# Changes to a minibinder against a Shouchella YtkA-like protein

The target was a YtkA-like domain-containing protein from Shouchella, and the sequence used may represent a single domain. Its binding site comprised strands and adjoining loops bearing many glutamates, several histidines and some hydrophobic side chains.

Target sequence: MKQRWLTATVLGVVALSGCSEKEETPSLSAEAIEVAFEMAEEQLELENIVLEAKVMQGDEPVDDAEEVVFEVWPYDDREESEFHEASYAESGLYQAPLALEEAGIYMVQVHVTARGMHVMPTQPLFAGEISESEIEQFEEGN

Starting binder, 65 residues: QPPPDFPGDPDTPVPIPAPESPEGIDEFFDERVRRLGLDPDSPRVQRYYEFMREVFERRFRELRQ

A model of the two together, with the target as the first chain:
């Protein structure tokens, strides 16, 4: 029977030199801002839509964006855009009410300016009852 | 997806900081036109700028309160 336990003596005096390189150059960690829509693409009601976007920089909620504006247009008529300024809610979430007069397919683009950057993602919005032929026409052109 | 109205990938951040004062609003829009390749004569682009000018001007008034 041999059982060999080597007890390692840990000599744990690490005198860290107090002279780490001065790495306090201001780190402008310019992580890109990330913007995601938070509302569903399908909206059955036309009058009570809440447009939502979440703005983050890494794990940090961005609560000081200078611009959060939703642009909404009928998918086939970019020139008919309407603009809706968002308000900050919490945790990086920005919201704007939208009331539409007609069911249809729309595009939504949120214009965000924050942290010296501009980002403007786009998402479709299927509002109200939309026929299968309209959906197929949208998918063929988009 | 239809092509975006802006050149490049709209999900990629572009370095266009917000104006720091009312005097900077026009330069901000000129820089955005240049960097995003917008048509400054487009009625949509003009409506967007009129909307955002009011947003920024209100923001500056509130900051001076």
């Amino acid at each position: 029977m041999k059982q060999r336990w080597l007890t390692a003596t840990v000599l744990g005096v690490v005198a860290l030199s107090g002279c780490s390189e001065k790495e306090e150059t201001p780190s402008l960690s310019a992580e890109a801002i990330e913007v995601a829509f938070e509302m569903a693409e399908e909206q059955l009601e036309l009058e009570n839509i809440v447009l939502e976007a979440k703005v983050m920089q890494g794990d940090e909620p961005v609560d000081d964006a200078e611009e959060v504006v939703f642009e909404v247009w009928p998918y086939d008529d970019r020139e008919e855009s309407e603009f809706h300024e968002a308000s900050y809610a919490e945790s990086g979430l920005y919201q704007a009410p939208l009331a539409l007069e007609e069911a249809g397919i729309y595009m939504v683009q949120v214009h965000v300016t924050a942290r010296g950057m501009h980002v403007m993602p786009t998402q479709p919005l299927f509002a109200g009852e939309i026929s299968e032929s309209e959906i197929e026409q949208f998918e063929e052109g988009n | 997806q239809p092509p975006p109205d802006f050149p490049g990938d709209p999900d990629t951040p572009v370095p266009i900081p917000a104006p720091e004062s009312p005097e900077g609003i026009d330069e901000f829009f000129d820089e955005r036109v240049r960097r995003l390749g917008l048509d400054p004569d487009s009625p949509r682009v003009q409506r967007y700028y009129e909307f955002m000018r009011e947003v920024f001007e209100r923001r500056f008034r509130e900051l001076r309160q």

All structures and binding outcomes were computed predictions rather than measurements. The binder met the site with an N-terminal loop and two helices. Each mutant was made from, and compared with, the best design up to that point, called the current lead. Target residues are labelled as such, and all others belong to the binder.

## P10R/F56K

Loop residue P10 rested against target M120, and F56 in helix 2 against target E66. Predicted affinity worsened sharply. The binder shifted, R10 lay on target V119, and K56 only grazed target E66. Replacing rings with flexible, charged chains may have loosened either contact.

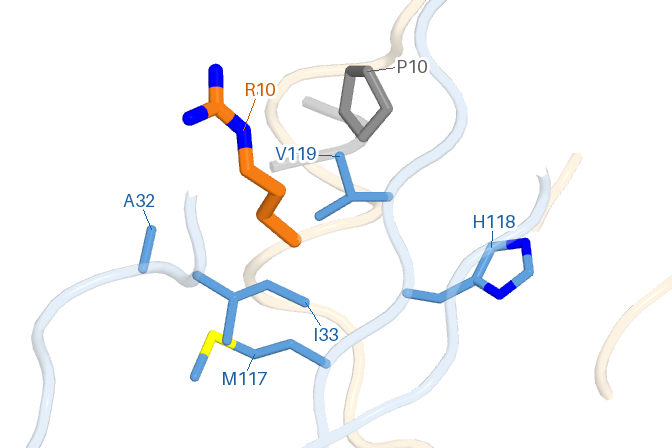
P10R near target M117, H118 and V119, with the old binder superposed on the new pose (old side chain gray, new orange, target residues blue). Dashes in these pictures mark polar contacts in a single prediction; some don't hold up in repeat predictions, and the text doesn't count them.

## L36Y

L36 in helix 1 contacted target M120. Predicted binding improved, and this mutant became the current lead. Y36 kept that contact and added packing and a hydrogen bond with target H118, which V14 now also rested against. Tyrosine probably suited this spot by offering both a broad nonpolar face and a polar group.

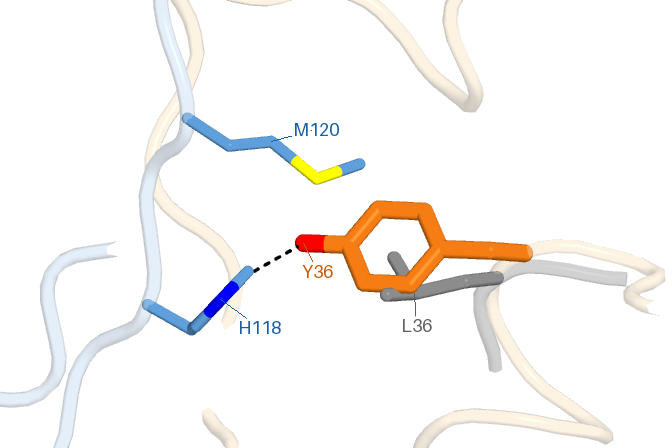
L36Y beside target H118 and M120.

## P10D/V55R

P10 lay on target M120, and V55 in helix 2 on target E85. Binding was predicted to be weaker than that of the current lead. R55 formed a salt bridge with target E85, but D10 made no stable contact. Lost loop packing may have outweighed the new charge pair, although neither change was tested alone.

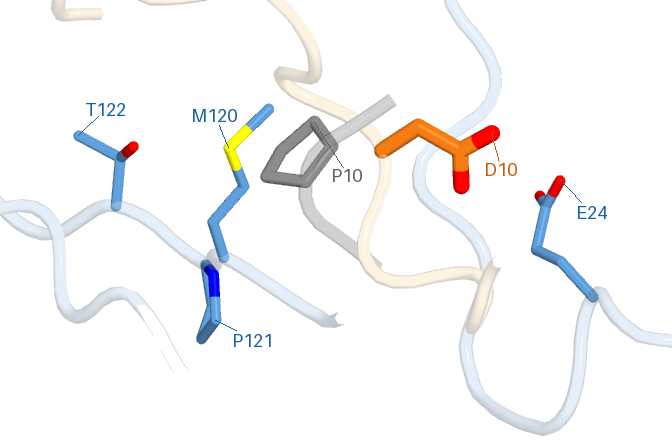
P10D with target M120, P121 and T122.

## M52L

M52 in helix 2 touched target E67 and V69. Predicted affinity was maintained, and the change was not adopted. L52 reached only target E67, suggesting that this position's contact with target V69 was dispensable.

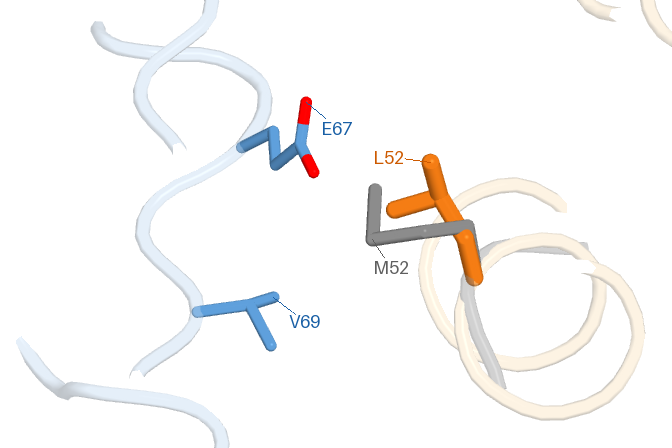
M52L beside target E67 and V69.

## T12V

Loop residue T12 only brushed target H118 and V119. Modelled binding held steady, leaving the current lead in place. V12 was equally peripheral, which probably explained why removing the hydroxyl mattered little.

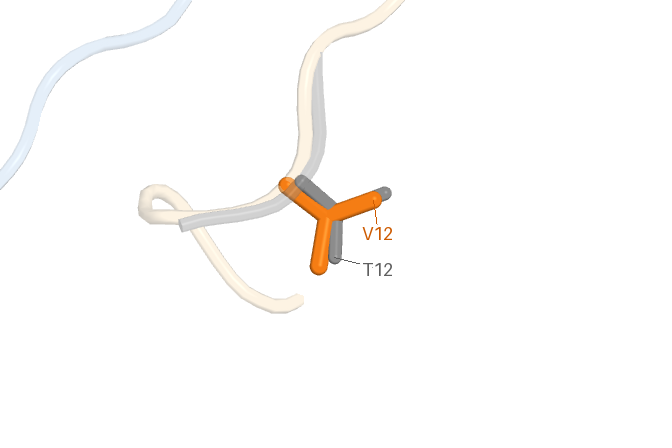
T12V, with no target residue near enough to show.

## P15E/Y36L

P15 in the loop grazed target G116, while Y36 hydrogen-bonded to target H118 and lay across target H118 and M120. This mutant was predicted to bind more weakly than the current lead. E15 remained marginal, and L36 retained only target M120. The decline mirrored the earlier gain from tyrosine, although E15 may have contributed.

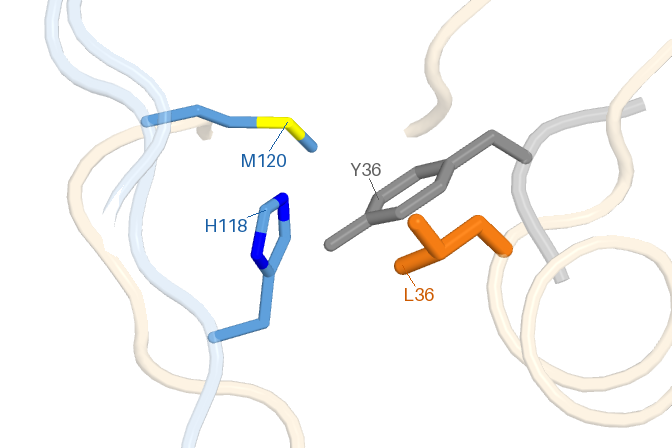
Y36L beside target H118 and M120.

## Y49F/V55I

In helix 2, Y49 had no persistent target contact and V55 touched target E85. Predicted affinity improved, and both changes were carried forward. F49 stayed off the interface and I55 kept the same partner, so the contacts did not explain the gain. Fuller packing by isoleucine or an effect of phenylalanine within the binder was possible.

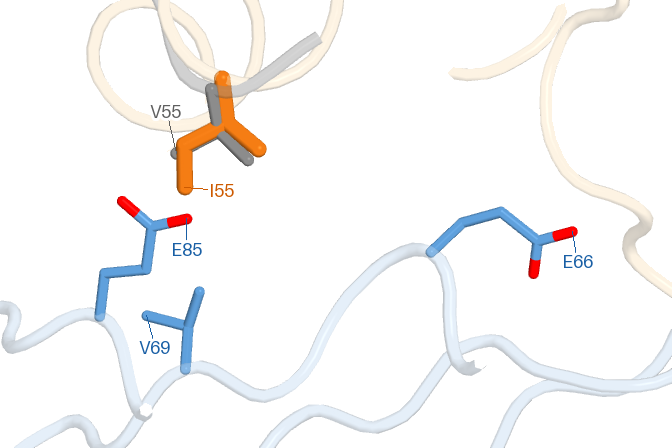
V55I among target E66, V69 and E85.

## M52F/R59S

M52 contacted target E67 and V69, and R59, further along helix 2, leaned on target E66. Predicted binding deteriorated greatly. F52 touched only target E67, and S59 had no lasting partner. The rigid ring may have fitted poorly, or serine may have been too short to replace arginine.

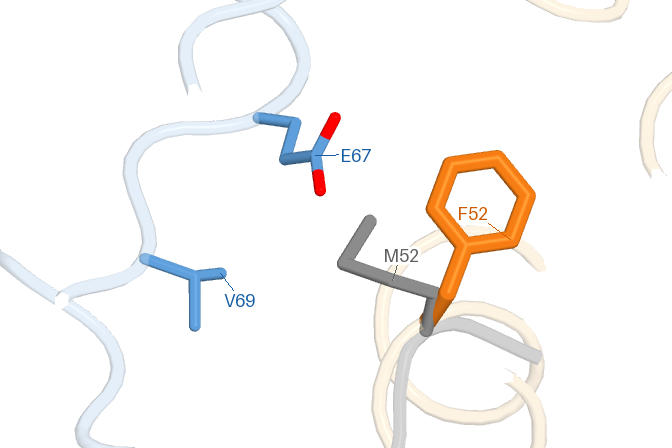
M52F beside target E67 and V69.

## Y48R/R58E

In helix 2, Y48 hydrogen-bonded to target E67 and lay against target F83 and H111, while R58 formed a salt bridge with target E85. Computed binding was far weaker than that of the current lead. R48 kept the packing partners and paired with target E71, but lost the hydrogen bond and approached the positive charge of target R78. E58 made no stable contact. Repulsion between like charges could have contributed at either position.

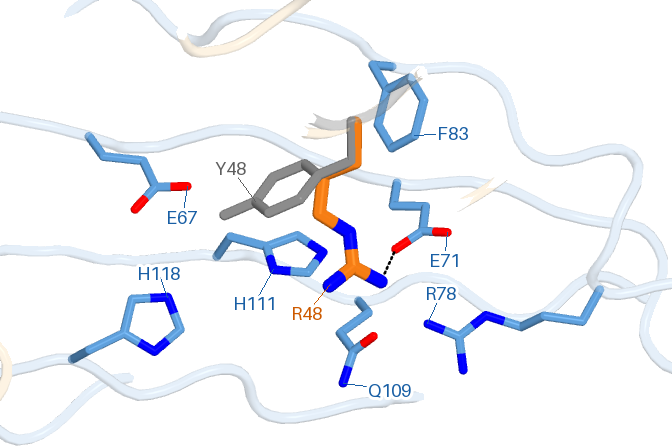
Y48R among target E67, E71, R78, F83 and H111.

## T12V in the L36Y/Y49F/V55I background

T12 still sat at the fringe of target H118 and V119. Predicted affinity was maintained, and threonine was retained. Valine again made only glancing contact, consistent with a minor role for this side chain.

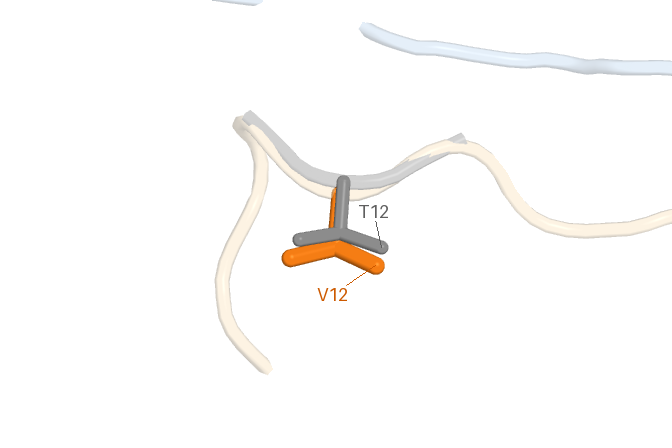
T12V, with no target residue within drawing distance.

## F51L

F51 in helix 2 spanned target V69, F83, H84 and E85. Predicted binding held steady, and the current lead stood. L51 covered only target V69 and F83, while R44 and R47 gained contact with target F83. The hydrophobic part of the patch may have sufficed, or these arginines may have compensated.

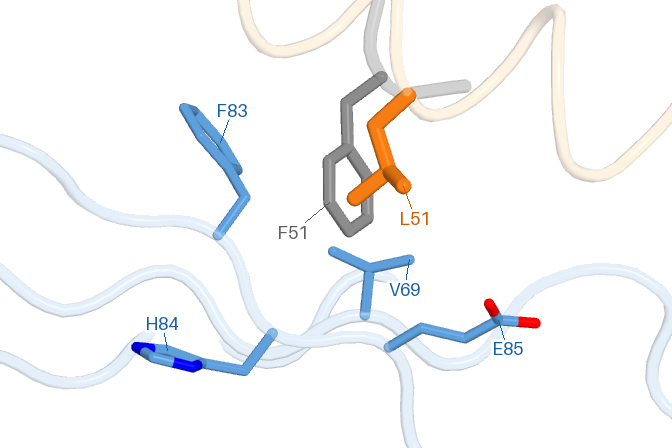
F51L against target V69, F83, H84 and E85.

## R32L/M52L

R32 in helix 1 formed a salt bridge with target E67, hydrogen-bonded to target T113 and H118, and lay against that histidine. M52 touched target E67 and V69. Binding was predicted to be stronger, and both changes entered the current lead.

L32 kept only the packing on target H118, and L52 that on target E67. Elsewhere, F28 reached target T113, and new hydrogen bonds linked Y36 to the target H118 backbone and Y48 to target H111. Removing an arginine that was costly to bury may have let these aromatic residues settle. The earlier neutral result for M52L pointed toward R32L, but a joint effect was not excluded.

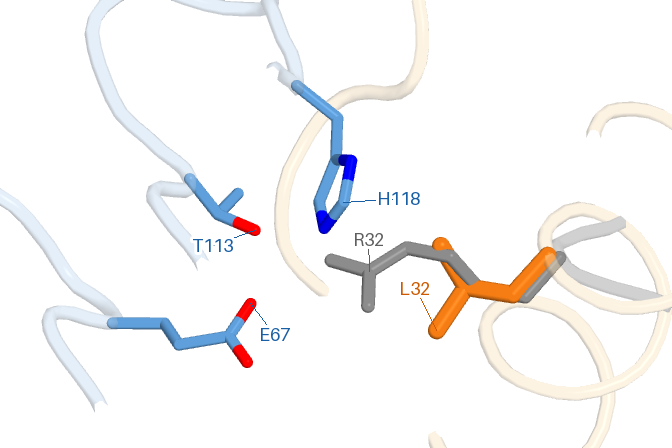
R32L near target E67, T113 and H118.

## L52Y/I55V

L52 contacted target E67, and I55 target E85. Predicted affinity worsened markedly. Y52 added a hydrogen bond to target E67 and contact with target H111, and V55 kept its partner, but F51 lost target H84. The bulky tyrosine may have disturbed the seating of helix 2, and shortening residue 55 may also have been costly.

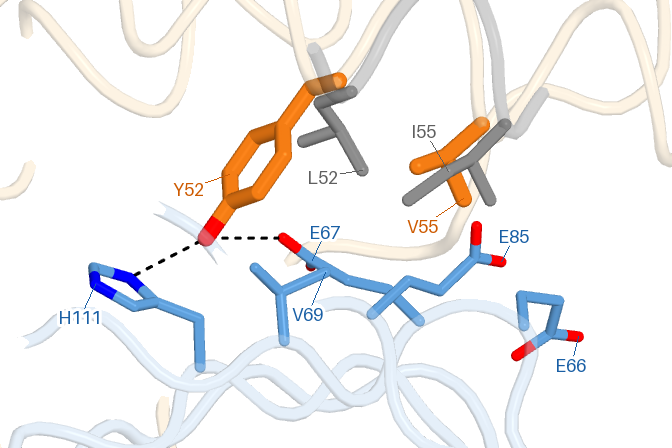
L52Y/I55V among target E67, V69, E85 and H111.

## R58N

R58 formed a salt bridge with target E85. Modelled binding held steady, and the change was not kept. N58 had no regular target contact, suggesting that the bridge contributed little.

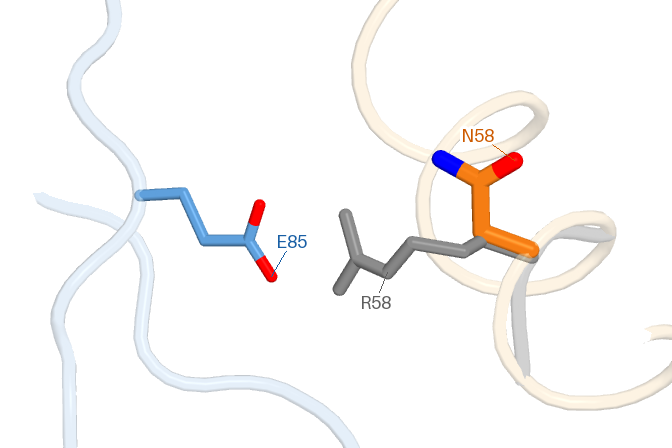
R58N near target E85.

## L52A/R58P

L52 rested on target E67, and R58 paired with target E85. Predicted binding was weaker than that of the current lead. A52 scarcely reached target E67, P58 made no stable contact, and Y48 lost its hydrogen bond to target H111. Given the R58N result, reduced packing or helix distortion by proline seemed likelier causes than the missing salt bridge.

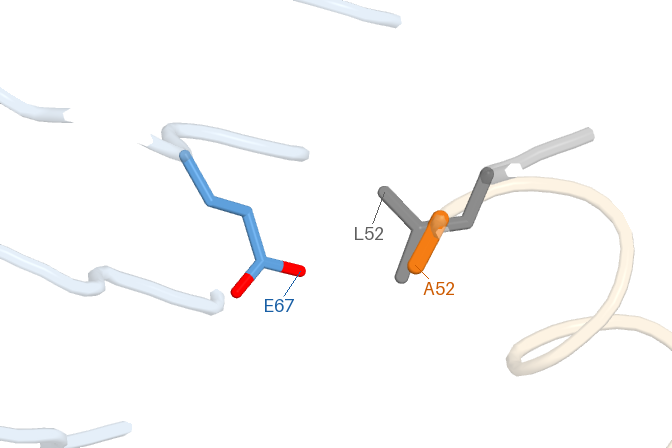
L52A beside target E67.

## Y36H/F56P

Y36 hydrogen-bonded to the side chain and backbone of target H118 and also touched target M120, while F56 lay on target E66. Predicted affinity worsened greatly. The mutant could not be placed reliably on the target, so its contacts were uninterpretable. Histidine may have lacked tyrosine's reach, or proline may have disrupted helix 2.

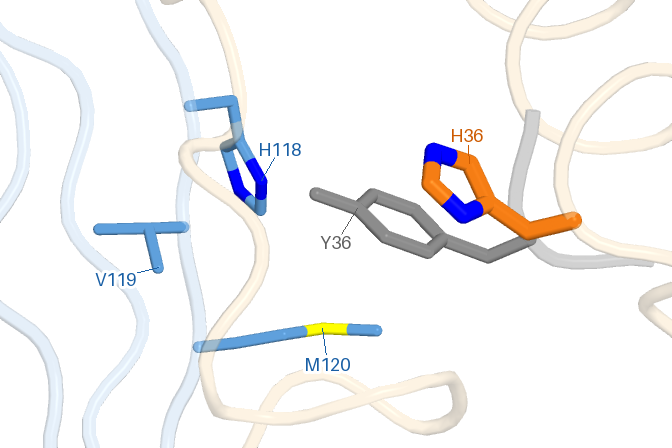
Y36H superposed on the earlier design's pose, with target H118, V119 and M120.

## F28M

F28 in helix 1 touched target T113. Computed binding held steady, and phenylalanine was retained. M28 made the same contact, which apparently did not require an aromatic ring.

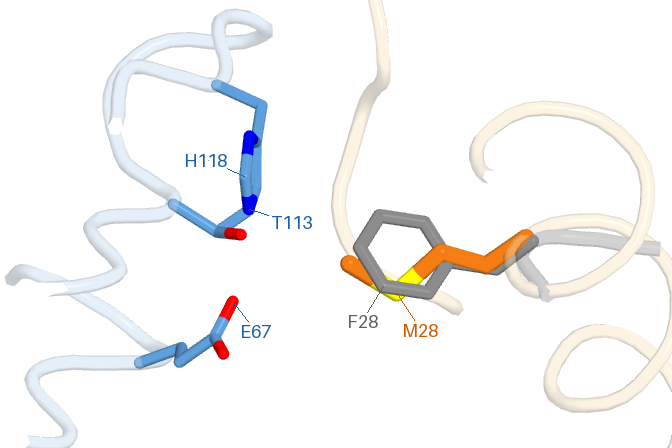
F28M near target E67, T113 and H118.

## I16W/L52Y

Loop residue I16 shared a backbone hydrogen bond with target G116 and lay against target H118, while L52 touched target E67. This mutant was predicted to bind far more weakly than the current lead. The binder shifted, and W16 lost the backbone bond while engaging target T113 and H118. Y52 contacted target E67 and V69, but A18 lost target E66 and F28 lost target T113. Either enlarged side chain could have displaced the binder.

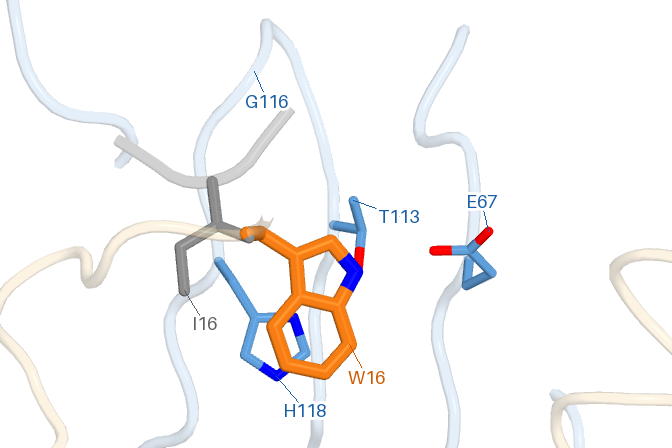
I16W among target E67, T113, G116 and H118.

## R32L/L36Y/Y49F/M52L/V55I and the target's preferences

The best design carried these five changes and was predicted to bind far better than the starting binder.

Final sequence: QPPPDFPGDPDTPVPIPAPESPEGIDEFFDELVRRYGLDPDSPRVQRYFEFLREIFERRFRELRQ

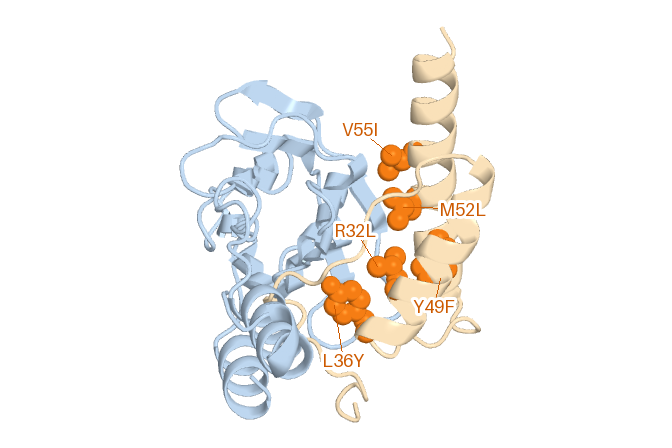
The final complex, with the target pale blue, the binder pale orange and side chains that differ from the start as orange spheres.

The predictions favored a loop whose backbone at P10, V14 and I16 hydrogen-bonded to the backbone of target M120, H118 and G116, respectively, with P13 on a hydrophobic patch. In helix 1 they favored tyrosine at 36, across target H118 and M120, the only gain traced to a single change. Nonpolar side chains accompanied it, with leucine at 32 and phenylalanine or methionine at 28.

In helix 2, the favored arrangement placed Y48 among target E67, F83 and H111, phenylalanine or leucine at 51 over target V69 and F83, and a medium-sized, nonaromatic hydrophobic residue at 52. I55, F56 and R59 lay against target glutamates. Despite the site's acidity, salt bridges from positions 32 and 58 were dispensable, while the one from R44 went untested.

The predictions disfavored mutants with charged residues at 10, arginine at 48, tryptophan at 16, aromatic residues or alanine at 52, replacements of F56 or R59, or proline in helix 2. Each of these came with a second change, so their individual costs remained uncertain.